# Shaping a minibinder against RlpA

The target is the endolytic peptidoglycan transglycosylase RlpA from Alphaproteobacteria, possibly a single domain of it: MVSTVRHALFTLAVTAGLAASGLGATDAQARGAHAQSGVASWYGPGFQGRRTANGERFNTHAMTAAHRTLPFGTRVRVTNRTNGRSVVVRINDRGPFVGGRVIDLSNASARALGVSGTARVSLARL

The starting design is an 80-residue minibinder: SLEEQIKQAKRMVADHKLYIEIVEKNLKKYRKKLKKDPNDEEAQLYVEIFEDNLEGYKAGLKEFKELLKEAEEALKEEQQ

Structure prediction before any mutation:
């Protein structure tokens, strides 16, 4: 008797971190959830060469980002709501895990987006 | 399987611990720079970024440790 609660809790957390993308990212289900808004930040110096959640090495010059639930490899248009700039990033890491924060950008992505500290952004899955 | 889920949760715990160490090391470095030159704009920016990120990584670490514990308990119950 494997409890449904244990399966649901662990599957949700691991799926949210690694594989929840398949369930929440179907074209039909994702249409209404593509427009996420919230606060963006970025990694800062010191992460070059560290392993990200999808197993890659972090490259400070690549257009990548962390997201809590989007599938690894998902391409996302991030729009800075203050200055109107947009960039496209590929999700290769997990987080952030603080309410209100929706994405952490690579250093290159933050620079291209004109983010110096944090910024309010909108996300659109491509 | 529960075994695969436990393995992946352990990776997430380890990754968050490493990220916290990176952030704490950088905070120490840039706080020292601010002490020497309080108008160092780069150091001001990086301290702000790393303080925000530390809160997030600590919260993430807590969440994955709890999920790991729950998964390990679930595995013990299956083995009974």
């Amino acid at each position: 008797m494997v409890s449904t609660v244990r399966h649901a809790l662990f599957t949700l957390a691991v799926t949210a971190g690694l594989a929840a993308s398949g369930l929440g990212a179907t074209d039909a289900q994702a249409r209404g959830a593509h427009a996420q808004s919230g606060v963006a930040s970025w990694y800062g110096p010191g992460f070059q060469g560290r392993r990200t959640a999808n197993g890659e090495r972090f490259n400070t010059h690549a257009m990548t980002a962390a997201h809590r639930t989007l599938p690894f490899g998902t391409r996302v248009r991030v729009t800075n709501r203050t200055n109107g700039r947009s960039v496209v990033v590929r999700i290769n890491d997990r987080g952030p895990f603080v309410g209100g924060r929706v994405i952490d950008l690579s250093n290159a992505s933050a620079r291209a987006l004109g983010v110096s500290g944090t910024a309010r952004v909108s996300l659109a899955r491509l | 399987s529960l075994e695969e889920q436990i393995k992946q949760a352990k990776r997430m715990v380890a990754d968050h611990k490493l990220y916290i160490e990176i952030v704490e090391k950088n905070l120490k470095k840039y706080r020292k720079k601010l002490k020497k030159d309080p108008n160092d704009e780069e150091a001001q920016l990086y301290v702000e970024i790393f303080e925000d990120n530390l809160e997030g990584y600590k919260a993430g670490l807590k969440e994955f440790k709890e999920l790991l514990k729950e998964a390990e308990e679930a595995l013990k119950e299956e083995q009974q």

The target site combines exposed aromatics (W42, F47, F97), a loop of glycine and proline (G44 to G46), and charged side chains (D93, R101, D104). Binder helix 1 lies along target F47, R51 and D93, while helix 2 runs past target W42, P45, R101 and F97.

All structures and binding effects here are computed, and only experiments could confirm them. Each variant is compared with the reference, the best design up to that point.

## I49Y/E70A

On binder helix 2, I49 rests against target W42, while E70 has no lasting contact. What happens with tyrosine and alanine in their places?

Prediction: The variant is a poorer predicted binder and is dropped. No reliable bound arrangement emerges. Tyrosine may be too bulky beside W42, though E70A could also contribute.

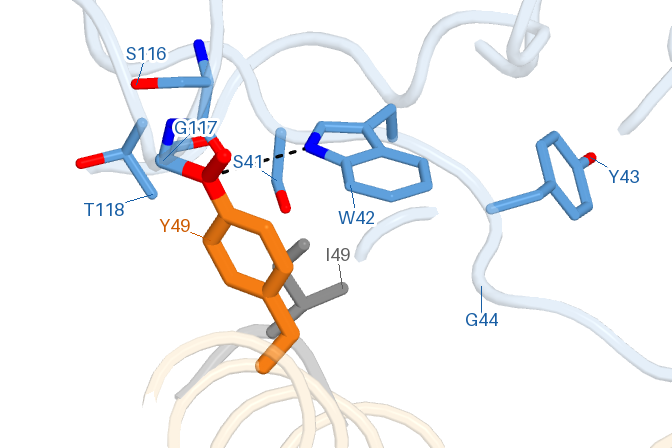
I49Y, with the old side chain gray, the new one orange, and target residues including W42, S116 and G117 blue. These views use one predicted model apiece and draw its polar contacts as dashes; the discussion ignores those that don't recur across predictions.

## D15Y/I49T

Binder D15, on helix 1, only grazes target T52, and I49 leans on target W42. How does enlarging the first and shrinking the second play out?

Prediction: The pair is predicted to stabilize the complex and becomes the reference. Y15 lies against target T52, A53 and D93, hydrogen bonding to D93 and the R94 backbone, while T49 still meets W42. Filling space and removing an acid near D93 probably help, but neither replacement is tested alone.

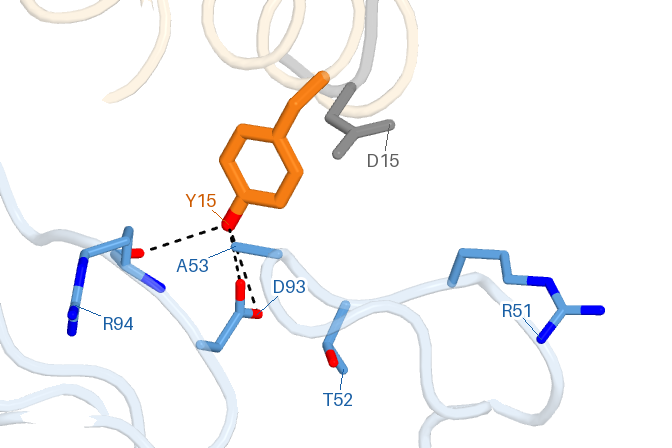
D15Y beside target T52, A53, D93 and R94.

## N26F/Y30A

On binder helix 1, N26 skims target P45 and G46, and Y30 sits against P45. What comes of moving the aromatic ring one turn earlier?

Prediction: This is a poorer predicted binder, so the reference stands. F26 reaches target P45, but binder A30 and Y46 lose touch with it, and Y15 loses its hold on target D93. The new contact apparently cannot repay those losses.

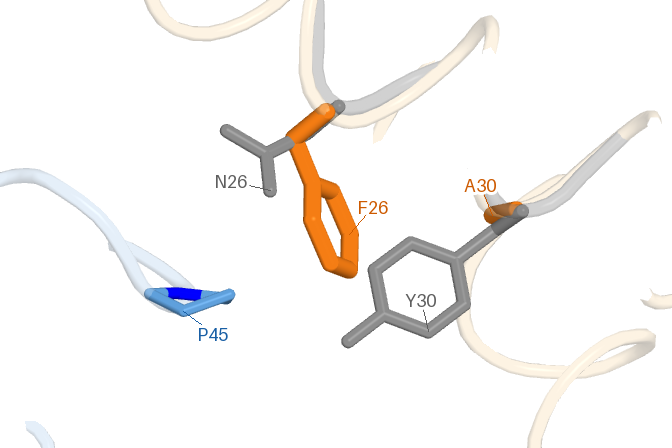
N26F/Y30A beside target P45.

## N53Q

Binder N53, on helix 2, hydrogen bonds to target R101 and the W42 backbone. What does one extra methylene do?

Prediction: It is predicted to destabilize the complex greatly, and N53 stays. The variant cannot be placed with confidence, which suggests that the amide needs asparagine's shorter reach.

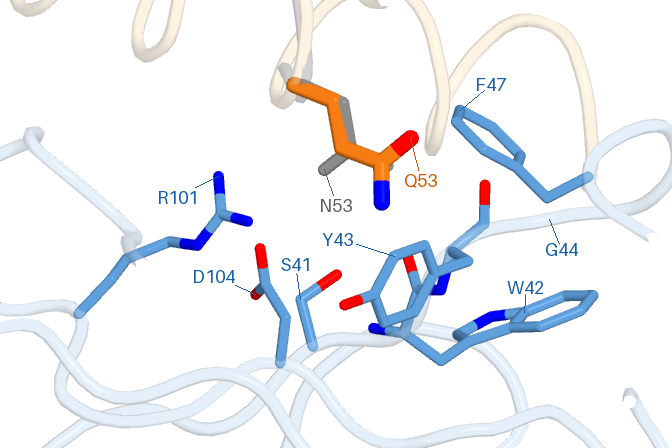
N53Q overlaid on the earlier pose, near target W42, Y43 and R101.

## N53Y

Tyrosine offers a ring and a hydroxyl where binder N53 bonds to target R101 and the W42 backbone. How does that exchange fare?

Prediction: The result is a far poorer predicted binder, also discarded. There is no dependable pose to inspect, but a large ring plausibly fits badly so near the target backbone.

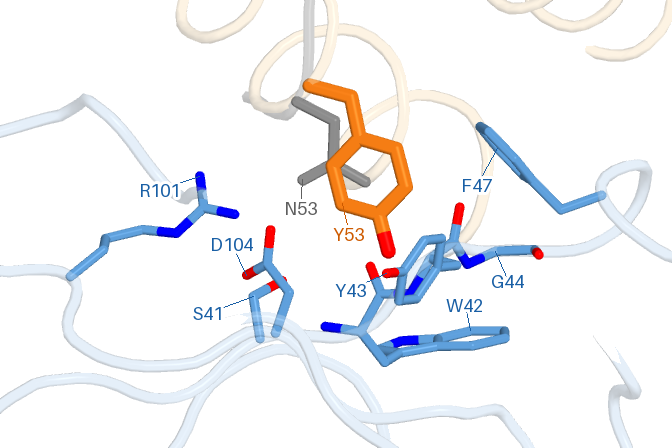
N53Y overlaid on the earlier pose, near target W42, F47 and R101.

## M12Q/L45A

Binder M12, on helix 1, touches target R94, and L45, on helix 2, touches target S116. What if one becomes polar and the other small?

Prediction: Together they are predicted to destabilize the complex severely, and neither is kept. No trustworthy placement is found. Lost hydrophobic packing is a likely cause, at either position or both.

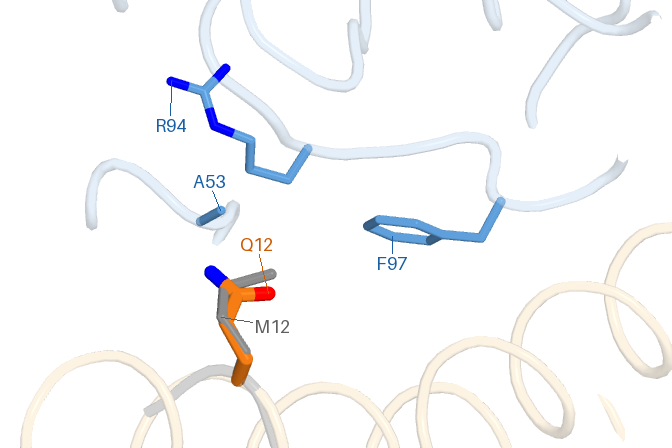
M12Q overlaid on the earlier pose, near target A53, R94 and F97.

## Y19R/T49I

Binder Y19, on helix 1, lies against target F47 and hydrogen bonds to D93 and the R51 backbone. Binder T49 contacts target W42. What follows from introducing arginine and restoring isoleucine?

Prediction: This is a far better predicted binder and the new reference. R19 preserves the F47 and R51 contacts and forms a salt bridge with D93, while I49 sits on W42. Arginine seems to supply tyrosine's reach plus a complementary charge, although isoleucine may share the credit.

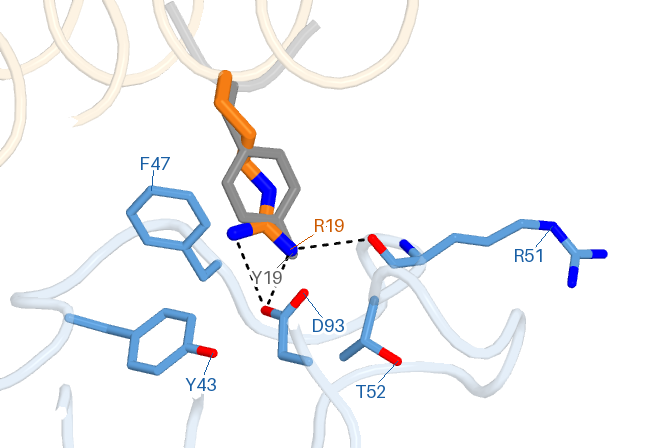
Y19R among target F47, R51 and D93.

## R19K/F64L

Binder R19 engages target F47, R51 and D93, and F64, on helix 2, meets target F97. How much do two conservative replacements matter?

Prediction: They yield a far poorer predicted binder and are set aside. The binder shifts. K19 still pairs with target D93 and bonds to the R94 backbone, but gives up F47 and R51, while L64 leaves target F97. Charge alone may be insufficient at 19, or the ring at 64 may matter.

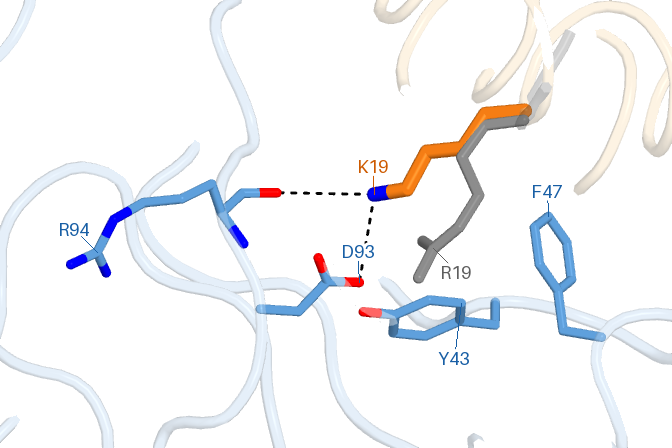
R19K near target F47, D93 and R94.

## N26A/N53Q

Binder N26 brushes target P45 and G46, and N53 now bonds to the backbone of target W42 and Y43. How do alanine and glutamine behave in this setting?

Prediction: The combination is predicted to destabilize the complex and is not adopted. A26 makes no stable contact, and Q53 trades the backbone bonds for packing against target F47. That loss seems to outweigh a new salt bridge from binder D52 to target R101.

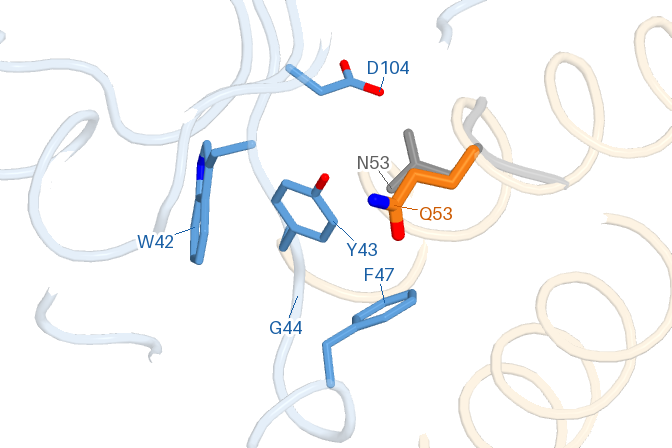
N53Q near target W42, Y43 and F47.

## Y15I/F50E/N53E

Binder Y15 touches target T52 and A53 and bonds to D93. On helix 2, F50 covers target G44 and P45, and N53 holds the adjoining target backbone. What do an isoleucine and two acids bring?

Prediction: A poorer predicted binder results, leaving the reference unchanged. In a shifted pose, I15 and E50 hardly reach the target. E53 bonds to target S41 but approaches the like-charged D104. Repulsion and lost packing could both contribute.

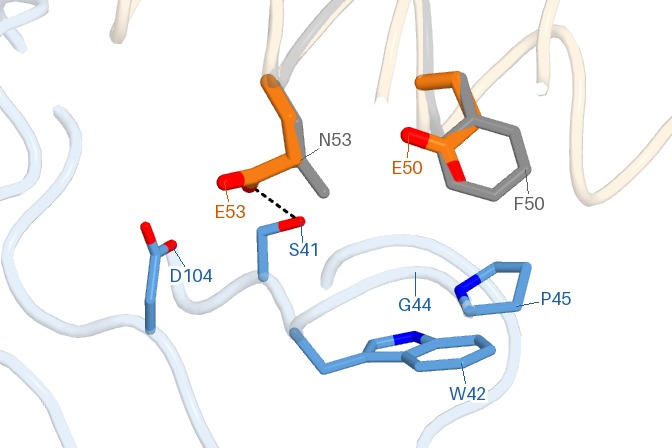
F50E/N53E near target S41, G44, P45 and D104.

## V23W/F50I

Binder V23, on helix 1, meets target F47, and F50 lies over target G44 and P45. What if bulk moves from position 50 to 23?

Prediction: The exchange is predicted to destabilize the complex and is dropped. W23 contacts target F47 and bonds to the Y43 backbone, while I50 retains only P45. The binder moves, breaking the hydrogen bonds from Y15 to target D93 and from R19 to target R51. Tryptophan may be wedging helix 1 out of place.

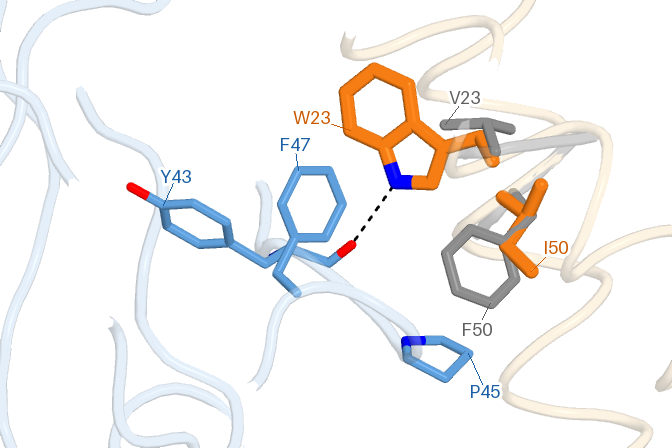
V23W/F50I beside target Y43, P45 and F47.

## N53Q/E72I

Binder N53 bonds to the backbone of target W42 and Y43, while E72, farther along helix 2, has no regular target partner. Where does this pairing lead?

Prediction: It gives a poorer predicted binder, and the reference holds. Q53 bonds to the Y43 backbone and touches Y43 and F47, but misses W42. I72 remains unengaged. The longer amide again appears mismatched to this backbone.

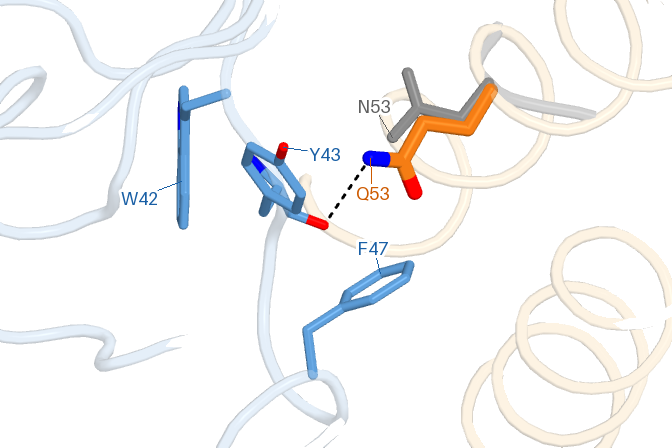
N53Q beside target W42, Y43 and F47.

## E48R

Binder E48, on helix 2, makes no persistent target contact. Does reversing its charge matter?

Prediction: Predicted binding is essentially unchanged, and E48 stays. R48 finds no partner either, which probably explains the indifference.

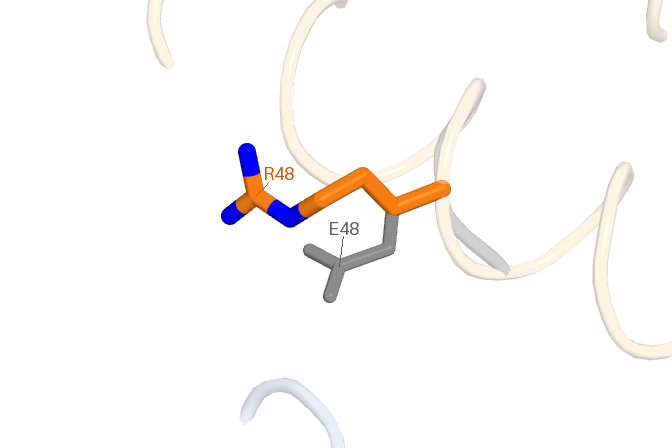
E48R, with no target residue near enough to draw.

## R19V/V23I

Binder R19 links target F47, R51 and D93, and V23 also touches F47. What happens when both positions carry branched hydrophobic side chains?

Prediction: The variant is a far poorer predicted binder and is rejected. It settles into no credible pose. Valine lacks arginine's reach, charge and hydrogen bond donors, a likely explanation, although V23I is not tested separately.

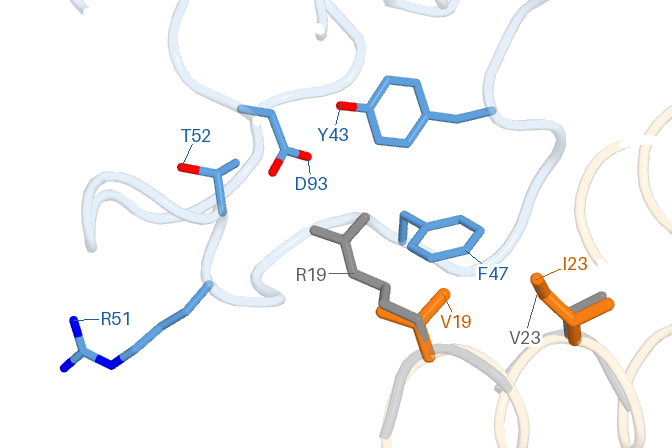
R19V/V23I overlaid on the earlier pose, near target F47, R51 and D93.

## G60K/E63S

On binder helix 2, G60 lightly touches target F97, and E63 forms a salt bridge with target R68. What do lysine and serine change?

Prediction: They are predicted to destabilize the complex and are not retained. K60 lies against F97, but S63 loses the bridge, and binder H16, V23 and L45 lose contact with target F97, F47 and S116, respectively. Crowding by lysine or the missing charge pair may be responsible.

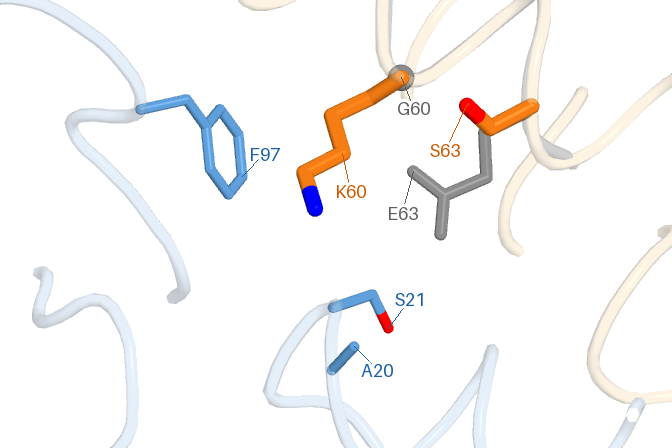
G60K/E63S with target A20, S21 and F97.

## R11K

Binder R11, on helix 1, just reaches target A53. What difference does lysine make?

Prediction: The variant is about as good a predicted binder as the reference, which keeps R11. K11 has no sustained contact, suggesting a peripheral position.

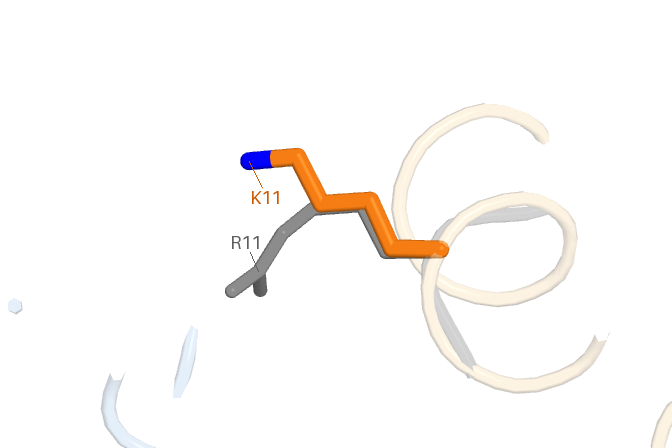
R11K, with no target residue within drawing range.

## F50L

Binder F50 rests on target G44 and P45. How does leucine compare with the aromatic ring?

Prediction: Leucine makes a better predicted binder and enters the reference. L50 keeps both contacts, and binder I22, L45 and I49 gain packing against target G46, W42 and G117, respectively, though N53 loses its bond to target Y43. Leucine may let the helices seat more closely. Its shape could matter too, but the similarly sized isoleucine appears only alongside V23W.

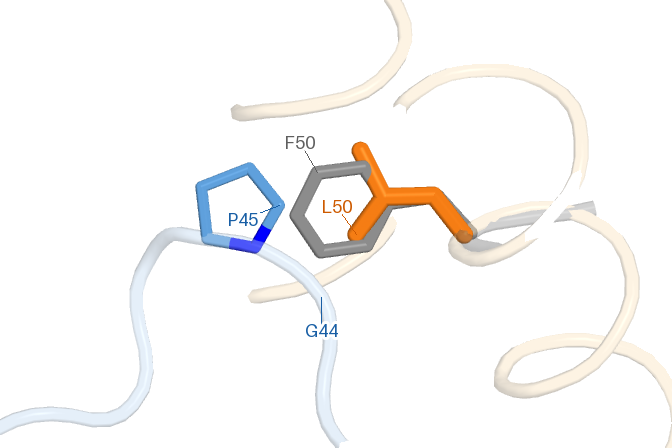
F50L against target G44 and P45.

## R11K/D52I/G56D

Binder R11 now lacks a steady partner. On helix 2, D52 bonds to target S41 and pairs with R101 but lies near the acidic D104, while G56 grazes target F97 and V98. What comes of moving the acid one turn along, with isoleucine behind it and lysine at 11?

Prediction: The set is predicted to stabilize the complex and becomes the reference. I52 leans on target R101, while D56 forms a salt bridge with R101 and fits against P96 and V98. K11 stays unengaged. Added packing around a preserved charge pair probably helps, although D56 is also near target D104 and the individual contributions are unresolved.

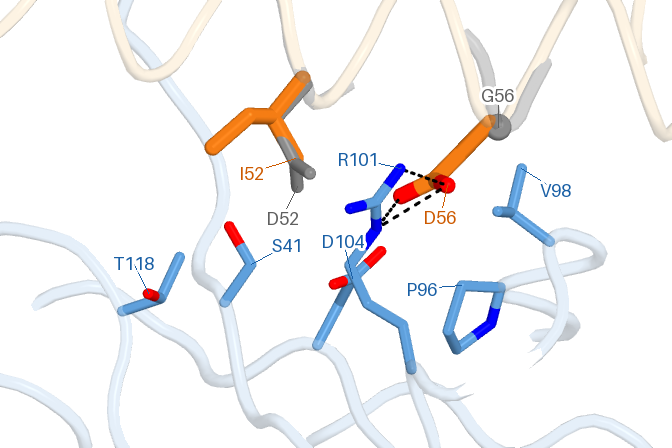
D52I/G56D among target P96, V98, R101 and D104.

## I22W/I52A

Binder I22, on helix 1, nestles against target G46, F47 and R50, and I52 lies along target R101. What if the first grows and the second shrinks?

Prediction: This is a poorer predicted binder and is not carried forward. W22 keeps only R50, and A52 meets R101 through a backbone hydrogen bond instead of packing. Both positions seem to lose a close fit.

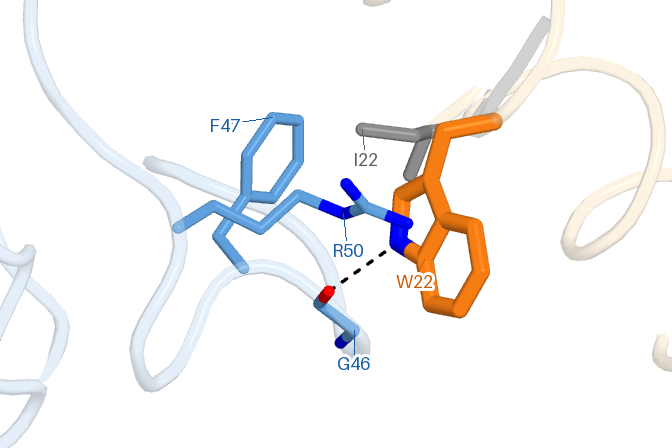
I22W beside target G46, F47 and R50.

## The resulting design

The best design carries R11K/D15Y/Y19R/F50L/D52I/G56D. It is a far better predicted binder than the start, with a confidently modelled interface.

Its sequence is: SLEEQIKQAKKMVAYHKLRIEIVEKNLKKYRKKLKKDPNDEEAQLYVEILEINLEDYKAGLKEFKELLKEAEEALKEEQQ

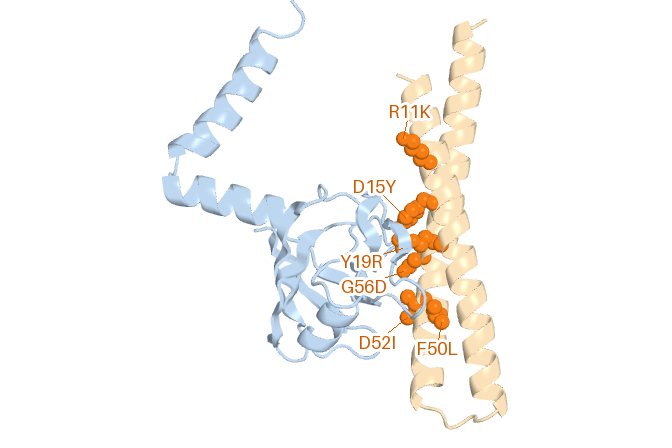
The final complex, with the target pale blue, the binder pale orange, and side chains that differ from the start as orange spheres.

## What this target wants from a binder

On binder helix 1, the predictions favor arginine at 19, combining a salt bridge to target D93 with packing on F47 and a bond to the R51 backbone. Tyrosine at 15 also bonds to D93. Compact hydrophobic residues at 22 and 23 flank target F47, and methionine at 12 meets target R94.

On helix 2, they favor asparagine at 53 for bonding to the target backbone around W42, and leucine at 50 over target G44 and P45. These two preferences have the clearest support, since single replacements test them. Aliphatic residues at 45 and 49 suit target W42, isoleucine at 52 and aspartate at 56 suit target R101, and phenylalanine at 64 meets target F97.

The predictions disfavor longer or bulkier residues at binder position 53. Less certainly, because the replacements come in combinations, they disfavor lysine or valine at 19, large aromatics at 22, 23 or 49, and trimming the side chains at 30, 45 or 52 to alanine.